# Replacements in a minibinder against heat shock protein 70

The target was a sequence from eukaryotic heat shock protein 70, an ATP-dependent chaperone. Its site combined helices, strands and loops, with hydrophobic side chains lying beside charged ones.

Target sequence: MAGDGIAPAIGIDLGTTYSCVGVWGNGQVEIIPNDQGNRTMPSCVSFSDTGRFIGEGAKNQLSINPTHTIYDSKRLIGRRFNDAKLQEDMKLWPFEIIKGSSDIPKIVVDYNGEKREFFPEEISSMVLMKLKDVAEAYLGDTVIDAVITVVTARNFRS

Starting minibinder, 63 residues: MALKEVKPKQKSLKEKVKRLYLDEENDVIILELKDGRYTFAFARPGKNSFRWGEDGESYEYER

Here is the predicted structure of the unmutated complex.
Amino acid sequence: MAGDGIAPAIGIDLGTTYSCVGVWGNGQVEIIPNDQGNRTMPSCVSFSDTGRFIGEGAKNQLSINPTHTIYDSKRLIGRRFNDAKLQEDMKLWPFEIIKGSSDIPKIVVDYNGEKREFFPEEISSMVLMKLKDVAEAYLGDTVIDAVITVVTARNFRS
Amino acid sequence: MALKEVKPKQKSLKEKVKRLYLDEENDVIILELKDGRYTFAFARPGKNSFRWGEDGESYEYER
Repeated sequence: MAGDGIAPAIGIDLGTTYSCVGVWGNGQVEIIPNDQGNRTMPSCVSFSDTGRFIGEGAKNQLSINPTHTIYDSKRLIGRRFNDAKLQEDMKLWPFEIIKGSSDIPKIVVDYNGEKREFFPEEISSMVLMKLKDVAEAYLGDTVIDAVITVVTARNFRS
Repeated sequence: MALKEVKPKQKSLKEKVKRLYLDEENDVIILELKDGRYTFAFARPGKNSFRWGEDGESYEYER
């Protein structure tokens, strides 16, 4: 019967460094490989005047475009710019972080010839969008239902 | 690209989240939970709704 199919459910492990996506069906999880056979994807986005890379393509840009290749954005979620631990962590990253409204950190990049500011959550959203696209291509179907890892701010635990 | 705070419509959602945000470009909902943790769901394009939770319950929001 046409239109009676159940939309596939996926699970996403949104990791600080690497992420992965799997499909649930028939009581088990199948990890979805990308078109290169990799079962994980770097949690990484790179911006340039000619566009945007997400995942492995973004990680490959680190050596030639370090200040506009964003990783570890999960460590910024839920934190204040003036947090002493965040200020210490910022010494490790080559990309620019500024204080946004309400002391919320924002990432600054050059993208398509313009300076752009992104919340850390937006960087994570780009990674999630890419993982959803990978899953939909693998399944040949639209994905609506997903369970995504809960993010705890780094300093929230310490 | 703008991360926009949106309003939950259902009482059950209001009881679970402190704040709700929409990333319109990527069609992602960001849920700031009452305990300070964060999670995500995919927004349905063209509808102000998303599925989230144990049984994939559908929730609505106002932009």

All structures and binding outcomes here were computed, not measured. Each trial applied replacements to the template, meaning the best design so far.

## Trial 1: I30R, A41F, R51K

Together, I30R, A41F and R51K were predicted to worsen binding greatly. In the template, binder I30 lay against target E121, A41 grazed target I148, and R51 rested on target I144 and formed a salt bridge with D145. The variant could not be placed reliably, so the cause remained unclear.

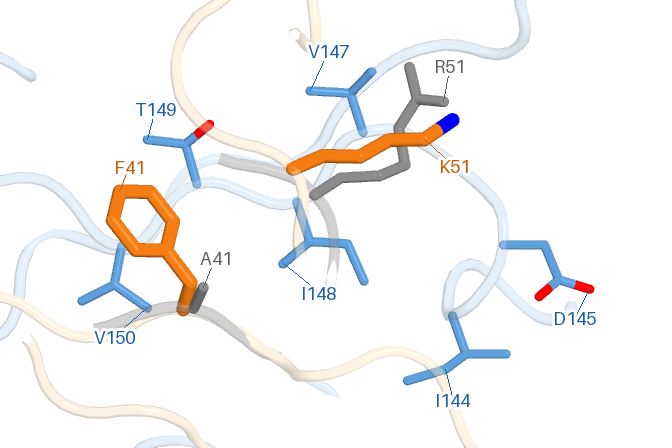
R51K and A41F near target I144, D145 and I148, with old side chains gray, new ones orange and target residues blue. These views use one predicted model apiece and draw its polar contacts as dashes; the discussion ignores those that don't recur across predictions.

## Trial 2: N26H, D35Y, A41F

Predicted binding under N26H, D35Y and A41F was severely impaired. Binder loop residue N26 had sat against target helix residues S125, M126 and M129, while D35 and A41 skimmed target F156 and I148, respectively. No dependable complex emerged; the added rings may have crowded the interface.

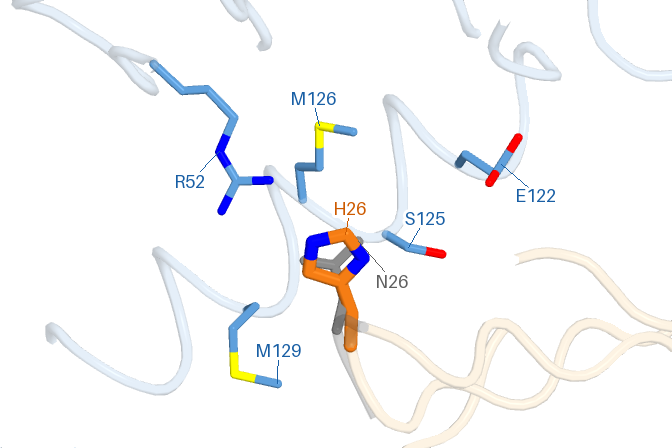
N26H beside target S125, M126 and M129.

## Trial 3: N26M, I30P, R51Q

For this binder, N26M, I30P and R51Q strongly hindered modelled binding. The variant's placement was uncertain. Proline could have distorted the binder's second strand, and glutamine could not keep R51's salt bridge to target D145, but neither effect was isolated.

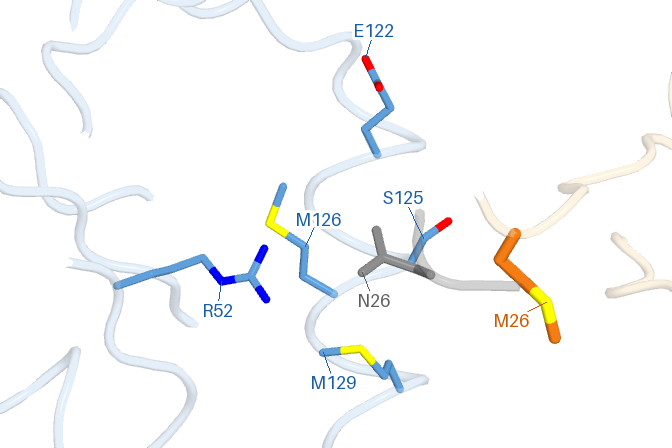
N26M near target S125, M126 and M129, with the variant laid onto the template's pose.

## Trial 4: M1F, V28A

The M1F, V28A variant looked like a far worse binder than the template in the prediction. Binder M1 had leaned on target R116 and F118, and V28 on target S125. Shortening V28 may have removed support from the target helix, though there was no trustworthy structure to confirm it.

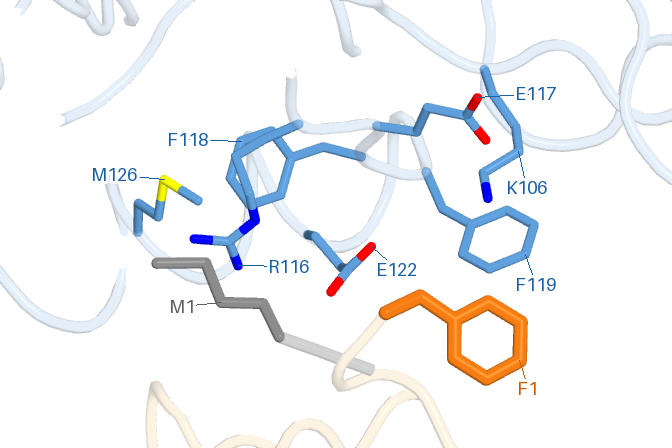
M1F near target R116 and F118, with the variant superimposed on the template's pose.

## Trial 5: V28K, R37P

V28K with R37P versus the template: much weaker predicted binding. Binder V28 and R37 had met target S125 and V150, respectively, and the variant found no clear binding position. Either a charge at a packed position or a proline in the third strand could have been responsible.

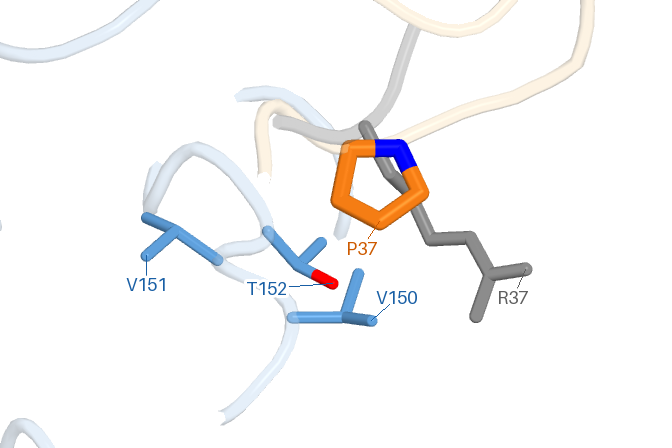
R37P by target V150, V151 and T152, with the variant overlaid on the template's pose.

## Trial 6: R44Q

Taken alone, R44Q left predicted binding about the same. Arginine and glutamine in this binder loop both merely brushed target I144, suggesting that the charge contributed little in this arrangement. The starting design remained the template.

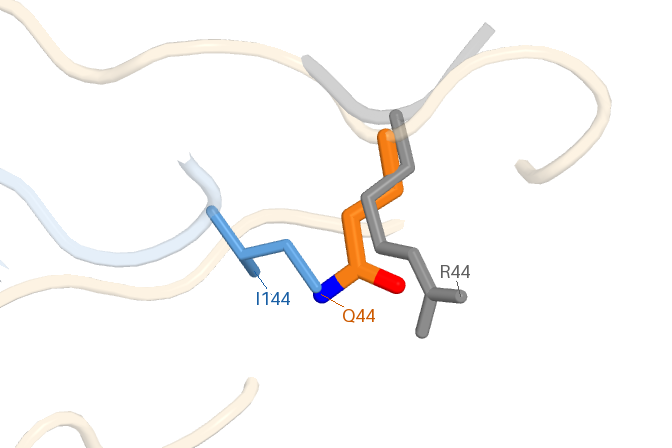
R44Q next to target I144.

## Trial 7: D23Y, I30V

Computed binding under D23Y and I30V was badly impaired. Binder D23 had touched target S125 near the similarly charged E122, and I30 had contacted target E121. Tyrosine's bulk or valine's shorter reach may have outweighed any relief of repulsion, but the complex was too uncertain to tell.

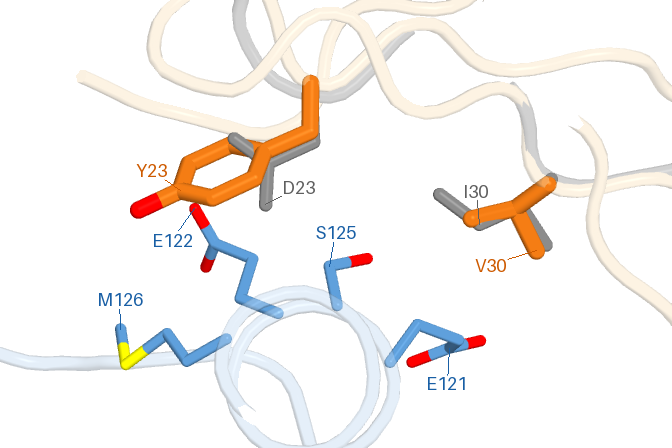
D23Y and I30V facing target E121, E122 and S125.

## Trial 8: A2S, F40L

For this binder, A2S with F40L was predicted to hinder binding severely. Binder A2 had hardly reached target E122, whereas F40, on the third strand, nestled among target L14, S124, L128 and I148. Losing that ring seemed the likelier cause, although the new contacts could not be established.

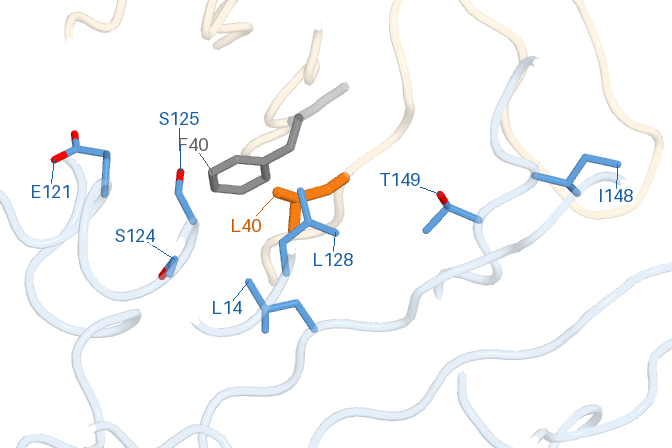
F40L among target L14, S124, L128 and I148.

## Trial 9: D23M, N26Q

The D23M, N26Q variant was modelled as a far worse binder than the template. Both original loop residues had rested on target S125. Longer side chains may have fitted poorly against that helix, but no credible complex was available to check.

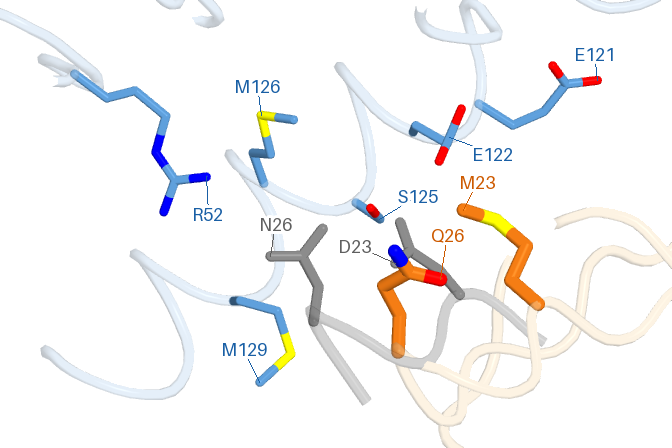
N26Q and D23M along target E122, S125 and M129.

## Trial 10: Y38I, F40L

Y38I with F40L versus the template: far weaker computed binding. Binder Y38 had covered target I77 and G78 and shared a backbone hydrogen bond with V151. The variant had no reliable placement. This second setback involving F40L pointed toward a need for phenylalanine in the hydrophobic patch, without isolating it.

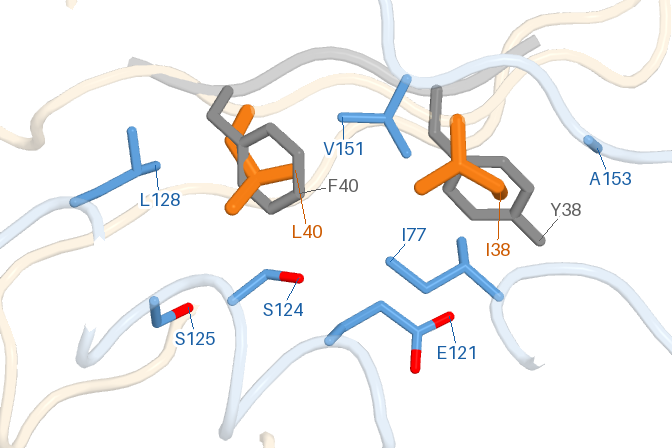
F40L and Y38I near target I77, S124, L128 and V151.

## Trial 11: A2R, D23N

Together, A2R and D23N were predicted to improve binding. Binder R2 made no lasting target contact, while N23 only grazed target S125 and no longer set a negative charge beside E122. Nearby, binder E24 gained a salt bridge to target R116, though it also approached E122. Binder D27 settled on target M129, and N26 left target S125 and M126.

Removing D23's charge may have let this loop reposition, but the replacements were not tested separately. Both entered the template.

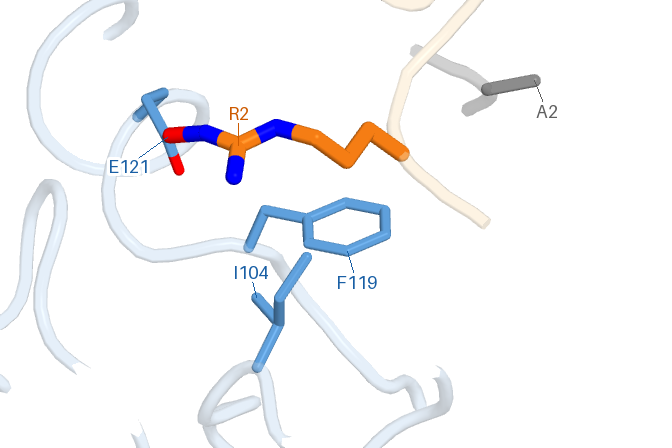
A2R near target I104, F119 and E121, with the old binder laid onto the new pose.

## Trial 12: N23D, T39A

Modelled binding under N23D and T39A was greatly impaired. Aspartate restored the charge that had sat near target E122. Alanine trimmed binder T39, which had contacted target V150 and hydrogen-bonded to the backbone of I148. Either could have mattered, and the variant's position was unresolved.

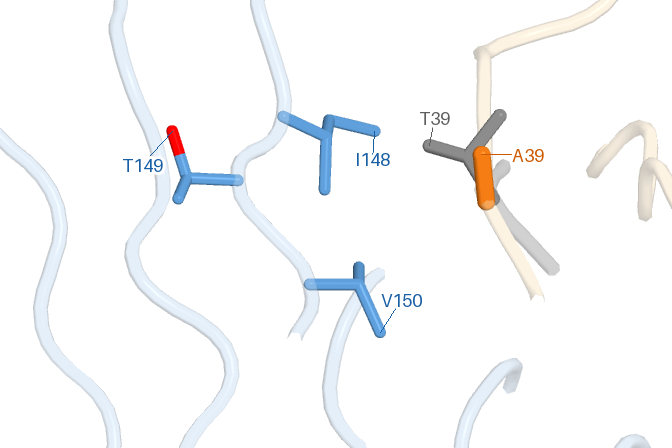
T39A opposite target I148, T149 and V150.

## Trial 13: Y38F, S58R

For this binder, Y38F and S58R sharply hindered predicted binding. Binder F38 kept tyrosine's contacts and added target E121, while position 58 stayed off the interface. Binder F40 gained target I77 and E121, and T39 lost its hydrogen bond to target I148. These modest shifts did not clearly explain so large a decline.

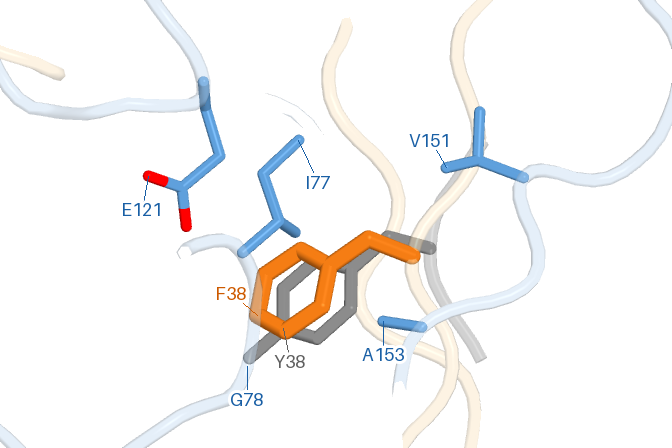
Y38F beside target I77, G78, E121 and V151.

## Trial 14: Q10E, R51F, G53S

The Q10E, R51F, G53S variant looked like a better binder than the template in the prediction. Binder S53 lay against target V147 and hydrogen-bonded to the backbone of I148, where glycine had made no steady contact. Binder F51 still touched target D145 but gave up the salt bridge and the contact with I144. Position 10 remained uninvolved.

Binder L3 and F40 gained target E121, and N23 hydrogen-bonded to target S125. Meanwhile, binder R37 left target V150, and Y38 and T39 lost their hydrogen bonds to the target backbone. S53 plausibly supplied a substitute anchor, though its share was not isolated. All three replacements were carried forward.

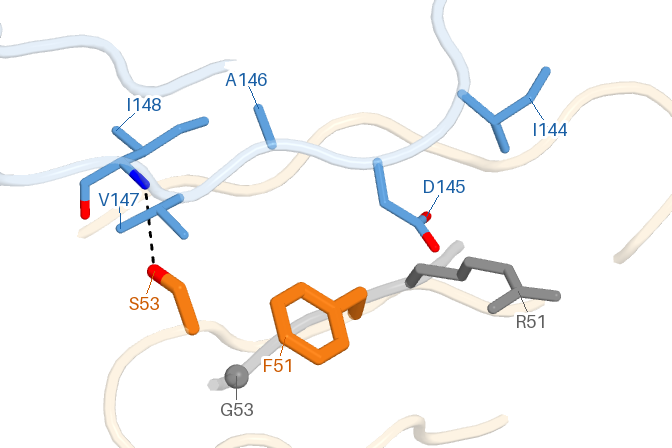
R51F and G53S along target D145, V147 and I148.

## Trial 15: P45K

P45K versus the template: stronger predicted binding. Binder P45 had pressed on target I144, whereas lysine made no persistent contact. Elsewhere, binder R2 came to rest on target R116, and N23 lost its hydrogen bond to target S125. The contacts offered no clear explanation; removing proline may have relaxed the loop. K45 joined the template.

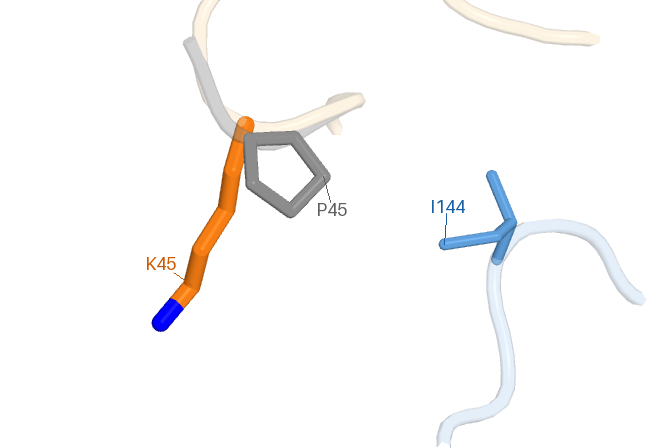
P45K near target I144.

## Trial 16: R2Q, E32M, R44Q

Together, R2Q, E32M and R44Q worsened computed binding greatly. Binder Q2 traded contact with target R116 for a hydrogen bond to the E117 backbone, and position 32 stayed clear of the target. Binder Q44 kept target I144 but lost the salt bridge that R44 had by then formed with D145.

That bridge was absent when R44Q proved neutral in trial 6, so its loss might explain the difference. New contacts, including a salt bridge from binder E25 to target R52, did not compensate.

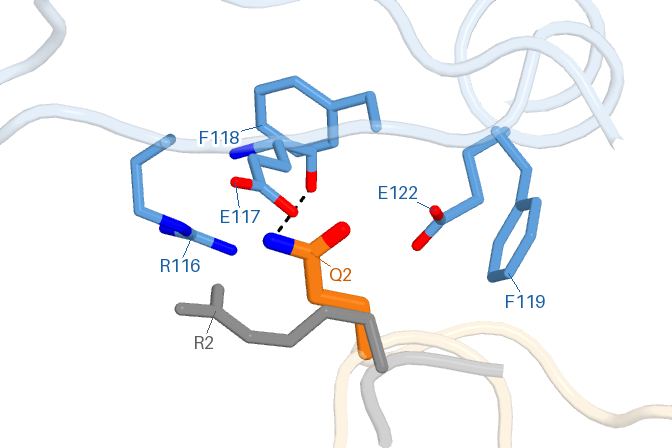
R2Q beside target R116, E117 and F118.

## Trial 17: R2L, E25T, Y38I

Predicted binding under R2L, E25T and Y38I was roughly preserved. Binder L2 left target R116, removing both packing and a like-charge pairing, and T25 lost a faint contact with target R52. Binder I38 held target I77 but not G78. This tolerance further implicated F40L in trial 10, albeit in a different background. The template was unchanged.

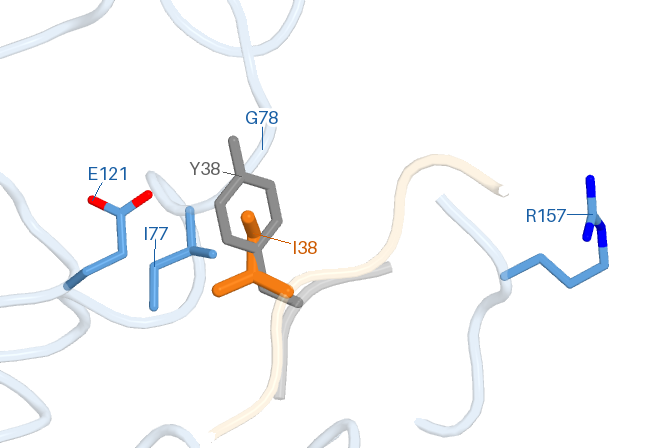
Y38I near target I77, G78 and E121.

## Trial 18: D27Q, R44Y, E57D

For this binder, D27Q, R44Y and E57D were expected to hinder binding severely. Binder D27 had lain on target M129, R44 had engaged target I144 and D145, and E57 had no stable target partner. Loss of the R44 salt bridge was again a candidate, but no convincing complex was obtained.

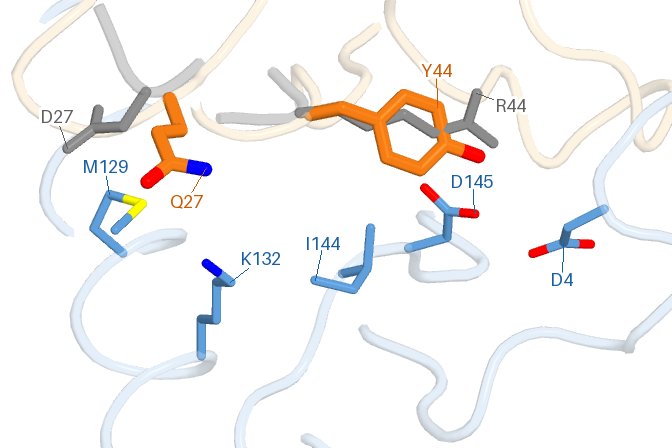
R44Y and D27Q near target M129, I144 and D145, with the variant laid onto the template's pose.

## Trial 19: D35E, A41L

The D35E, A41L variant was modelled as a far worse binder than the template. Binder D35 had no regular target contact, and A41 just reached target I148. As with both A41F variants, placement was unreliable, suggesting little room at position 41, although it was never changed alone.

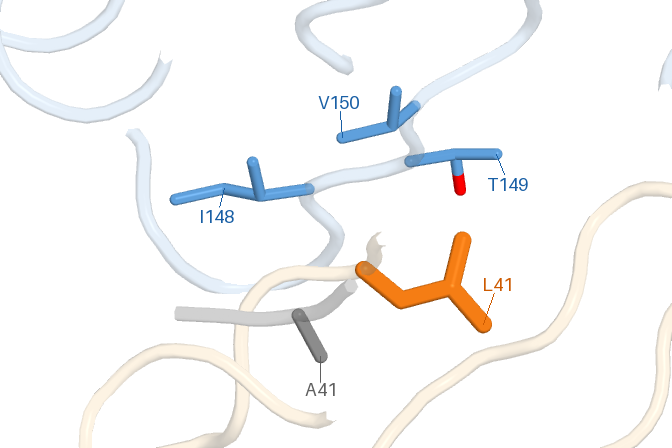
A41L opposite target I148, T149 and V150.

## The resulting design

The best design carried A2R, Q10E, D23N, P45K, R51F and G53S. It was predicted to bind far better than the start, with a confidently modelled interface.

Final sequence: MRLKEVKPKEKSLKEKVKRLYLNEENDVIILELKDGRYTFAFARKGKNSFFWSEDGESYEYER

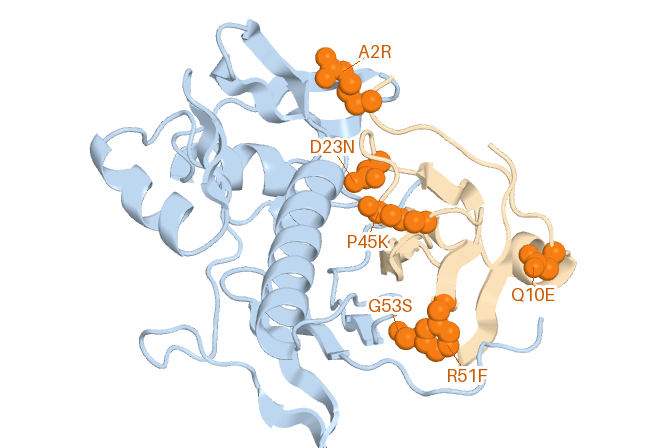
The whole final complex, with the target pale blue, the binder pale orange and side chains that differ from the start as orange spheres.

## What this target wanted from a binder

The predictions favored an aromatic centre on the binder's third strand: F40 against target L14, L128 and V150, and the never-varied F42 against target I12, L128, M129 and I148. Hydrophobic binder residues L3, V28 and I30 lined the target helix spanning E121 to M129, while position 38 covered target I77 with either tyrosine or isoleucine.

Around that centre, the favored binder had neutral N23 near the helix's acidic end, E24 paired with target R116, R44 paired with target D145, and a small hydrogen-bonding S53 at the target I148 backbone. Binder F51 lay on target P8 and D145. Lysine in place of proline at binder position 45 was the only gain traced to a single replacement.

The predictions argued against prolines in the binder's strands, bulk at position 41, shrinking F40, shortening or charging V28 and I30, and removing R44 once it bridged to the target. These cautions came from combined replacements and remained inferences.